Nanobody design against succinate dehydrogenase assembly factor 2

The nanobody covered a largely helical surface, with its adjoining loops, on succinate dehydrogenase assembly factor 2 from unclassified Zetaproteobacteria. Nonpolar side chains lay there beside polar and acidic ones.

Target sequence: MSMTESPEQALQLRRLRYRLQRLGMLELEEWLGRLEPAISRGDPPVIEAAQQLMQMQTPQLLAMMHDELQLPDVLRPWLQVKA

Starting nanobody: QVQLQESGGGLVQAGGSLRLSCAASGSISGIVVTGWYRQAPGKQRELLASILRRGGTYYADSVKDRFTISRDNAKNTVYLQINSLKPEDTAVYYCNSWKSVGGPYVDDYWGQGTQVTVSS

Modelled complex:
């Protein structure tokens, strides 16, 4: 209850999805789009980490996508290319 | 400490070109991405281009096809070639680098900026 569907939580998820789809670079948007299954299921650790990524600057995200910076641990199974 | 020094700005006629330089010095090991931003009076700073340590590049849609970022590793210098200049490109151009400090975390460094003015 208190959780998954509060008006504030629903608004935050909508804003997160909007930001993930409007980064201004298709490659980043496609890469971060890999998080959508976890976001749709309401996975709290993934949602929290994704919100933190949206506070970072584009060069940081580019560096993470190209494996020049480490990803937050919770996002690695979703975003990191297979070892 | 990382020091960044931009050069190459100036006054140029519309349709002209400039090559901006960003020379890096100091403890530059660990820089993972360097880029160029610009800021016109009354506007927000905008990212134009980035180059990753291993050579990948990114360009903002507003300047793709006119701007090219490149790097000379021997000189520790990143360049921005800006072509087909328009009055709307008038701004202060800033070089910026991001240095890894562990995990997903970085320190950022900025140059002082170089003015580009495009006249018609």
């Amino acid at each position: 209850m208190s959780m998954t569907e509060s008006p504030e939580q629903a608004l935050q998820l909508r804003r997160l999805r909007y930001r993930l789809q409007r980064l201004g670079m298709l490659e980043l948007e496609e890469w971060l789009g890999r998080l959508e299954p976890a976001i749709s299921r309401g996975d709290p650790p993934v949602i929290e980490a994704a919100q933190q990524l949206m506070q970072m600057q584009t060069p940081q995200l580019l560096a993470m996508m190209h494996d020049e910076l480490q990803l937050p641990d919770v996002l690695r199974p979703w975003l990191q290319v297979k070892a | 400490q990382v020091q960044l020094q931009e050069s190459g700005g100036g006054l140029v006629q519309a349709g002209g070109s400039l090559r901006l330089s960003c020379a890096a010095s100091g403890s530059i090991s660990g820089i993972v991405v360097t880029g160029w931003y610009r800021q016109a009076p009354g506007k927000q700073r905008e990212l134009l281009a980035s180059i990753l340590r291993r050579g990948g590049t990114y360009y903002a849609d507003s300047v793709k096809d006119r701007f090219t970022i490149s790097r000379d590793n021997a000189k520790n210098t990143v360049y921005l070639q800006i072509n087909s200049l328009k009055p709307e490109d008038t701004a202060v151009y800033y070089c910026n680098s991001w240095k890894s400090v562990g995990g997903p975390y970085v320190d950022d460094y900025w140059g002082q900026g170089t003015q580009v003015t495009v006249s018609s």

Every structure and every verdict on binding below came from computation, not measurement. Residues were numbered sequentially along each chain, not by an antibody scheme. Each candidate carried replacements in the nanobody and was compared with the parent, the best design up to that point; only a predicted gain changed the parent.

1. The first candidate combined S50Y in CDR2 with S100A in CDR3. S50 had grazed target P59 and L62, and S100 target L69. Predicted affinity decreased. No reliable pose emerged; tyrosine may have crowded a site suited to a small residue, but the two effects could not be separated.

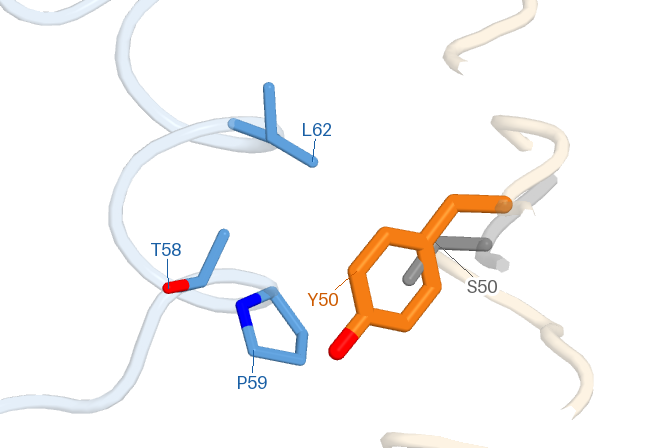
S50Y is shown with the old side chain in gray, the new in orange, and target T58, P59 and L62 in blue. Here and below, any dashes link polar atoms that lie close in one sampled model; the text follows the consensus of the predictions, so the two can differ.

2. R54N replaced a CDR2 arginine that met target E68 through packing, a salt bridge and a backbone hydrogen bond. The replacement was predicted to be neutral. Asparagine kept the backbone bond and both packed against and hydrogen-bonded to target H66, perhaps offsetting the lost charge pair.

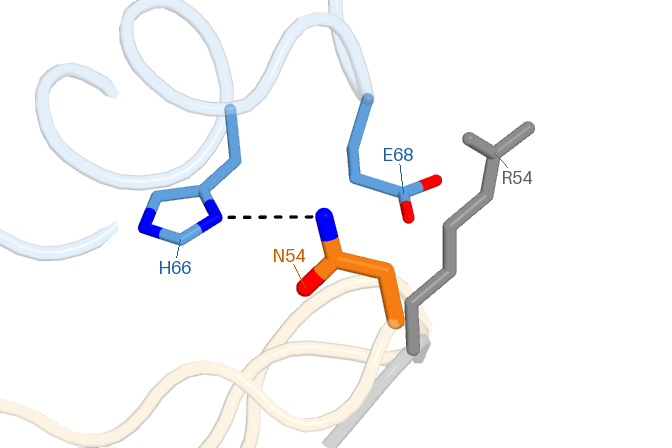
R54N is shown with target H66 and E68.

3. Next door, R53K exchanged another arginine salt-bridged to target E68. Predicted affinity was essentially unchanged. Lysine made a backbone hydrogen bond to E68 instead, suggesting that this particular bridge was dispensable.

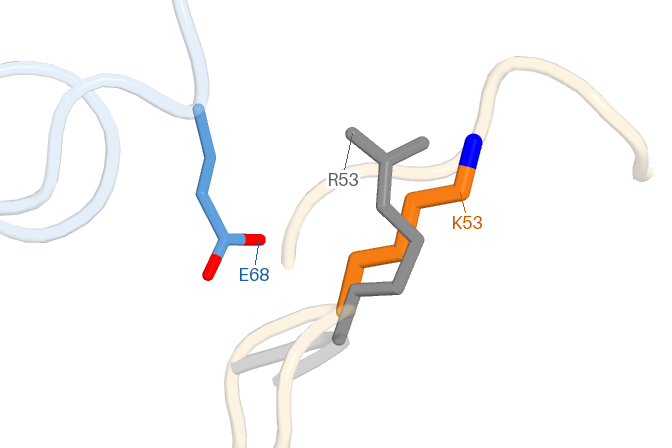
R53K appears beside target E68.

4. G103T and Y105E altered CDR3, where both old residues had brushed target L69, and the glycine also Q70. The pair was predicted to be neutral. T103 rested against target Q70, while E105 found no stable partner. New contacts elsewhere, including a backbone hydrogen bond between binder D61 and target G24, brought no evident net benefit.

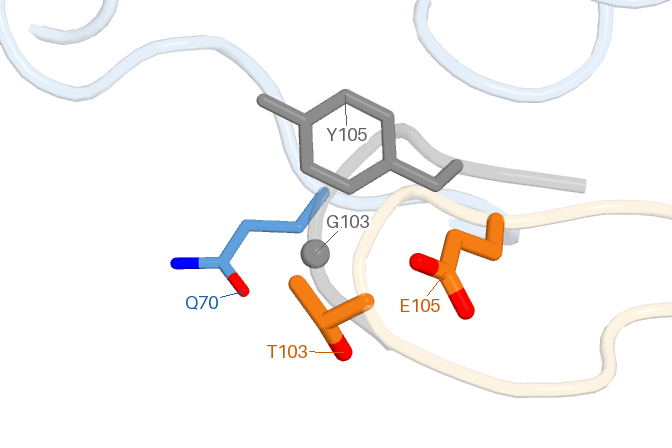
G103T and Y105E are drawn with target Q70.

5. Y58F removed the hydroxyl from a CDR2 tyrosine lying against target M25 and L62. Predicted affinity held steady. Phenylalanine kept both contacts, so the ring probably supplied what these nonpolar partners needed.

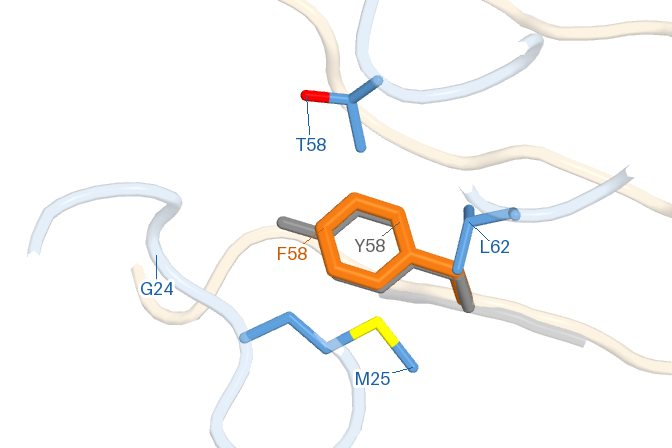
Y58F is shown among target G24, M25, T58 and L62.

6. R54K changed the arginine paired with target E68, and G103L the glycine lightly touching target L69 and Q70. The result was a predicted loss. The complex could not be modelled with confidence. Since position 54 had tolerated asparagine, leucine at 103 was the likelier cause, though it was not tested alone.

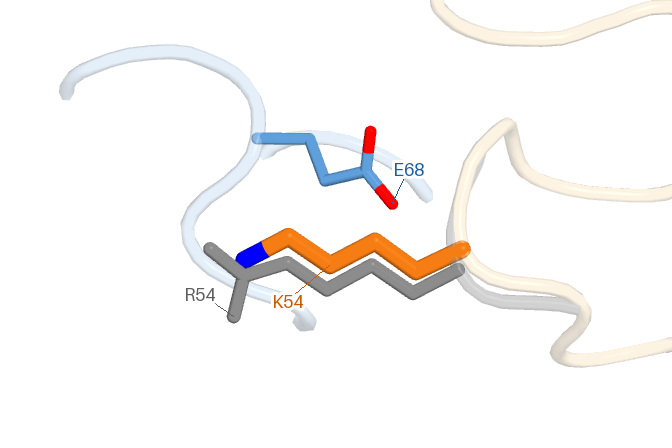
R54K appears beside target E68.

7. V33T made a CDR1 valine against target P59 more polar, while G103F enlarged the glycine near target L69 and Q70. Predicted affinity decreased sharply. There was no dependable pose to inspect, but a hydroxyl against proline and a bulky ring in the loop were both plausible burdens.

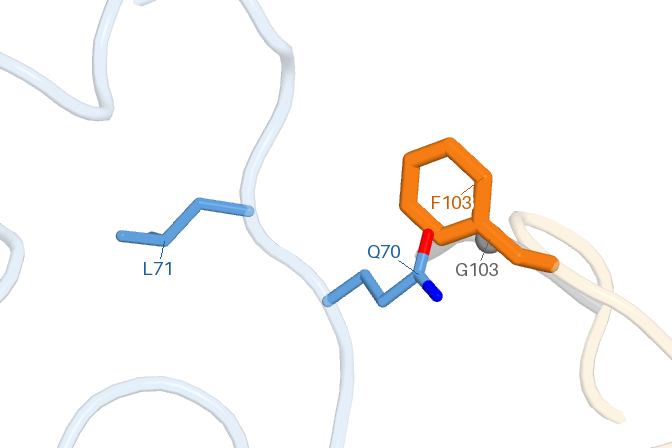
G103F, laid onto the parent's pose, is shown with target Q70 and L71.

8. L52P and Y58K both fell in CDR2. L52 had contacted target L62, A63 and H66, and Y58 target M25 and L62. A large predicted loss followed, leaving the binder's placement uncertain. Proline may have distorted the backbone, and lysine would have brought charge to a nonpolar patch.

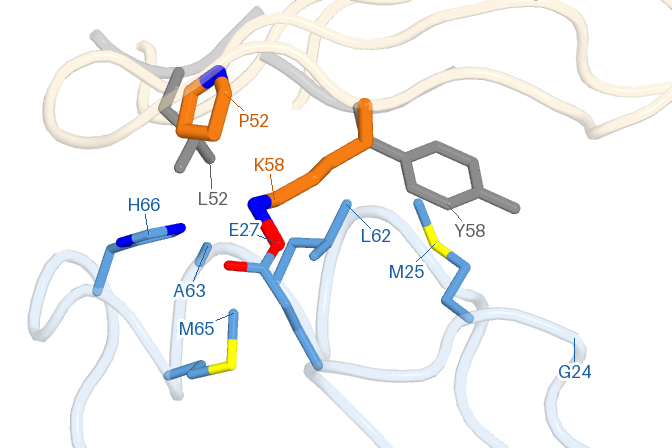
L52P and Y58K are drawn with target residues including M25, L62, A63 and H66.

9. R54K was next paired with G56Y, also in CDR2. The arginine had bridged to target E68; the glycine had no regular partner. Predicted affinity increased, and this candidate became the parent. K54 only skimmed E68, but Y56 lay against target H66, and framework D61 of the binder hydrogen-bonded to the backbones of target G24 and L26. The added aromatic surface plausibly helped, although neither replacement was isolated.

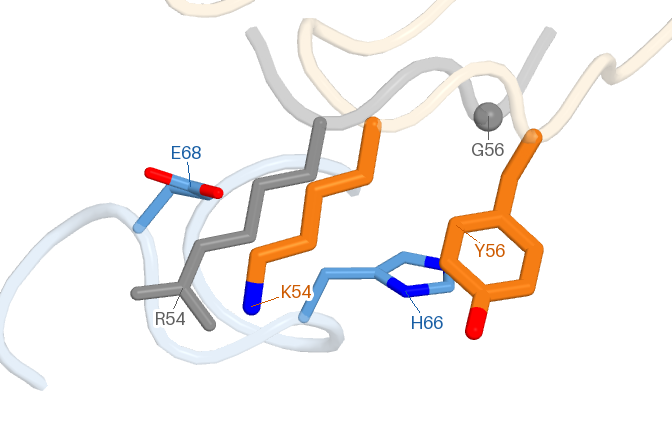
R54K and G56Y are shown with target H66 and E68.

10. L52A shortened the leucine against target L62 and H66, while Y59I replaced a CDR2 tyrosine grazing target G24 and M25. Together they were predicted to be strongly deleterious. No trustworthy pose was found. As in candidate 8, removal of the leucine's nonpolar packing was a reasonable suspect.

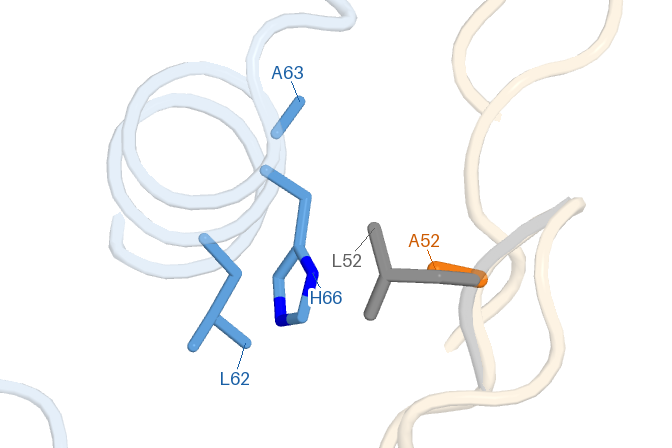
L52A, laid onto the parent's pose, appears with target L62, A63 and H66.

11. Y58W and Y59F exchanged neighboring aromatic residues. In this parent, Y58 touched target M25, E27, L62, M65 and H66, hydrogen-bonding to the last, while Y59 brushed target G24 and M25. Predicted affinity stayed about level. W58 retained only M25 and L62, and F59 had no lasting contact. Binder D61 let go of target G24, but K54 engaged target E68, possibly in compensation.

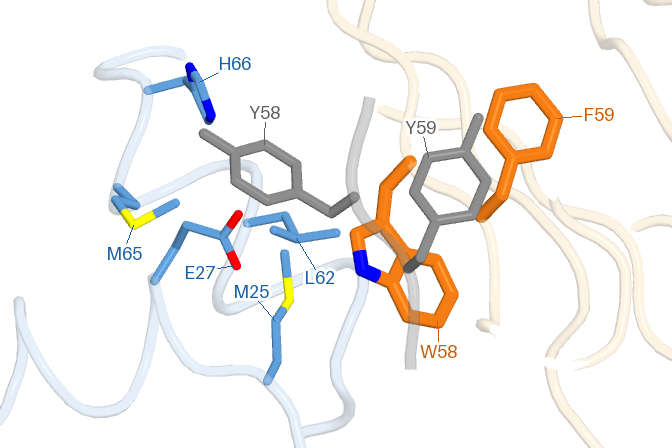
Y58W and Y59F are shown with target M25, E27, L62, M65 and H66.

12. In CDR3, P104R replaced a proline resting on target Q70, and Y105F a tyrosine that scarcely reached target L69. The pair gave a predicted gain and was carried forward. R104 only grazed L69, whereas F105 settled against target Q60, A63 and L69 as binder V106 withdrew from Q60 and L69. Losing the proline or the hydroxyl may have let the ring reach this partly nonpolar surface.

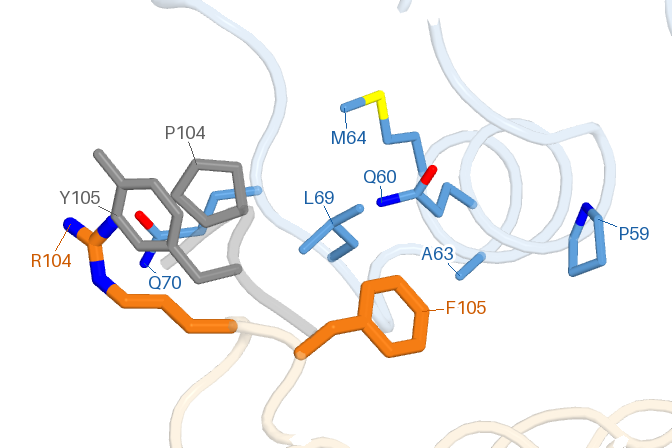
P104R and Y105F appear with target residues including Q60, A63, L69 and Q70.

13. S50L enlarged a serine at the edge of target L62, and L52T shortened the leucine against target L62 and H66. Predicted affinity was lower. L50 reached target P59 and L62, but T52 hardly met H66, and binder D61 lost its bonds to target G24 and L26. The new packing apparently could not make up for these losses.

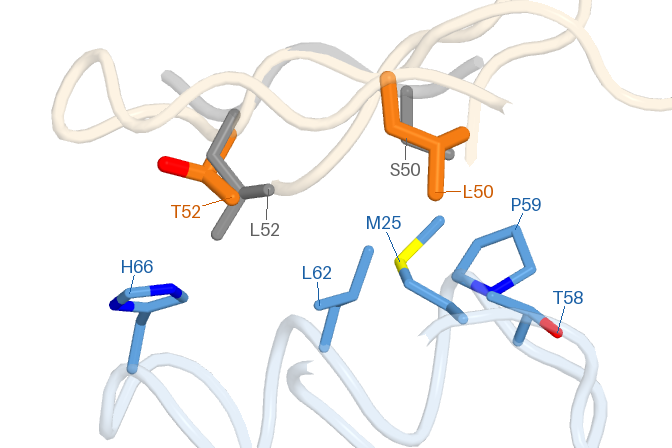
S50L and L52T are drawn with target M25, T58, P59, L62 and H66.

14. N96W and W98N swapped two CDR3 residues. N96 had brushed target P59, while W98 covered target Q57, P59 and Q60. Predicted affinity was much lower. W96 took over those partners and N98 kept Q60, but the binder shifted, parting its L52 from target L62 and breaking the bridge from its R53 to target E68. Relocating the bulky ring probably disturbed the fit of CDR2.

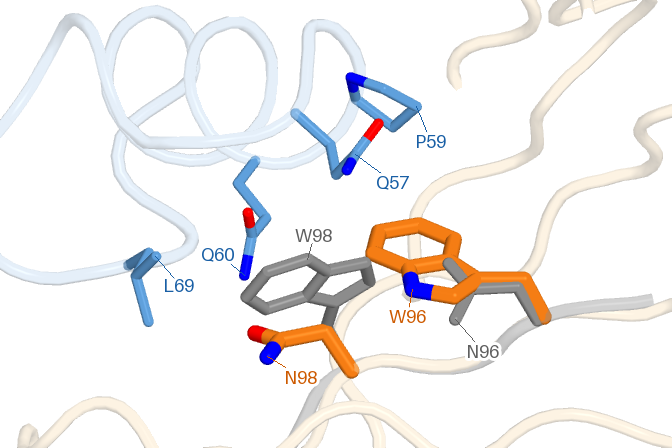
N96W and W98N are shown with target Q57, P59, Q60 and L69, with the parent laid onto the new pose.

15. W98L alone replaced the tryptophan over target Q57, P59 and Q60. It was predicted to be beneficial and entered the parent. Leucine kept P59 and Q60, and binder L47 gained contact with P59, although F105 lost its packing on the target. A smaller side chain that remained nonpolar may have fitted better around the proline.

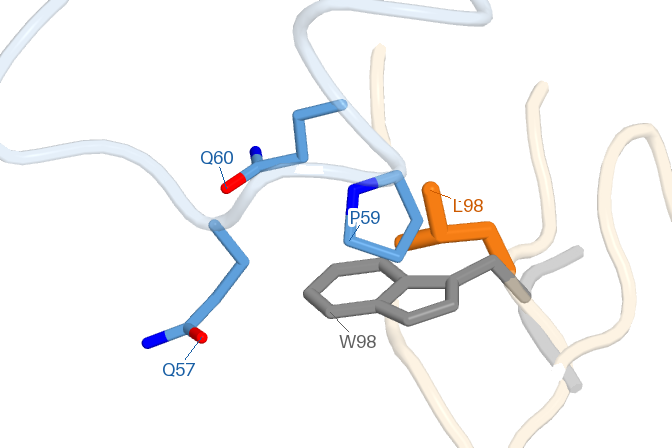
W98L appears with target Q57, P59 and Q60.

16. Y58W was combined with G103L. Y58 had spanned target M25, E27, L62, M65 and H66, and G103 shared a backbone hydrogen bond with target Q70. The predicted loss was large. L103 kept that bond, W58 retained only M25 and L62, and binder D61 left target G24. Similar losses had been tolerated in candidate 11, so the contacts did not explain the result; strain from replacing the glycine was one possibility.

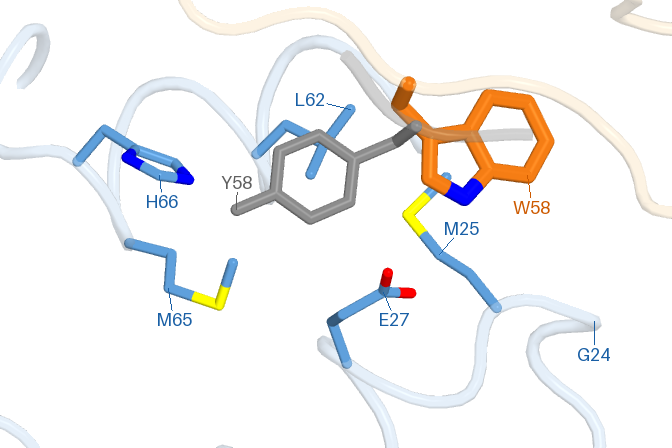
Y58W is shown with target G24, M25, E27, L62, M65 and H66.

Candidate 15 was the best design overall, carrying R54K, G56Y, W98L, P104R and Y105F. Its predicted affinity was far higher than that of the starting nanobody, and its interface was modelled with moderate confidence.

Final sequence: QVQLQESGGGLVQAGGSLRLSCAASGSISGIVVTGWYRQAPGKQRELLASILRKGYTYYADSVKDRFTISRDNAKNTVYLQINSLKPEDTAVYYCNSLKSVGGRFVDDYWGQGTQVTVSS

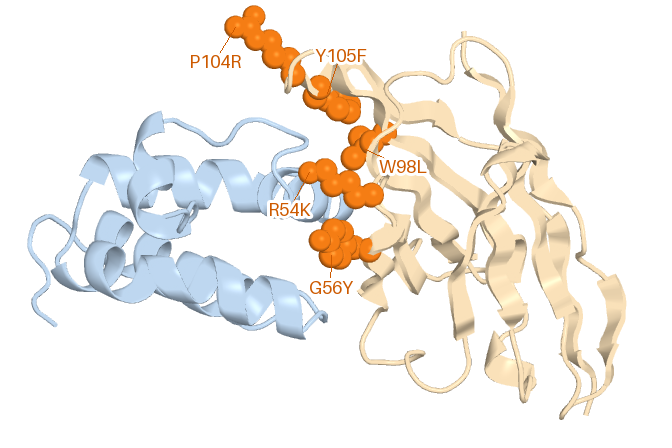
The final complex is shown with the target in pale blue, the binder in pale orange, and side chains that differ from the start as orange spheres.

The predictions favored nonpolar coverage of target M25, P59 and L62, with aromatic packing at H66. Binder V33, L47 and L98 surrounded P59, and leucine was preferred to tryptophan at 98. In CDR2, L52 covered L62 and H66, Y56 added a ring against H66, and position 58 accepted tyrosine, phenylalanine or, in one setting, tryptophan. Around these contacts, binder V32 and R53 met target E68, though neither starting arginine at 53 or 54 appeared individually essential. Binder D61 and G103 supplied backbone hydrogen bonds to target G24 and Q70, respectively. R104 and F105 were favored as a pair, despite making no firm contact in the final model.

The predictions argued against shrinking L52, placing charge at 58, making 33 polar, enlarging 50, moving tryptophan to 96, or putting leucine or phenylalanine at 103, where threonine had been tolerated. All these cautions came from paired replacements, and those at 52 and 103 had the most repeated support.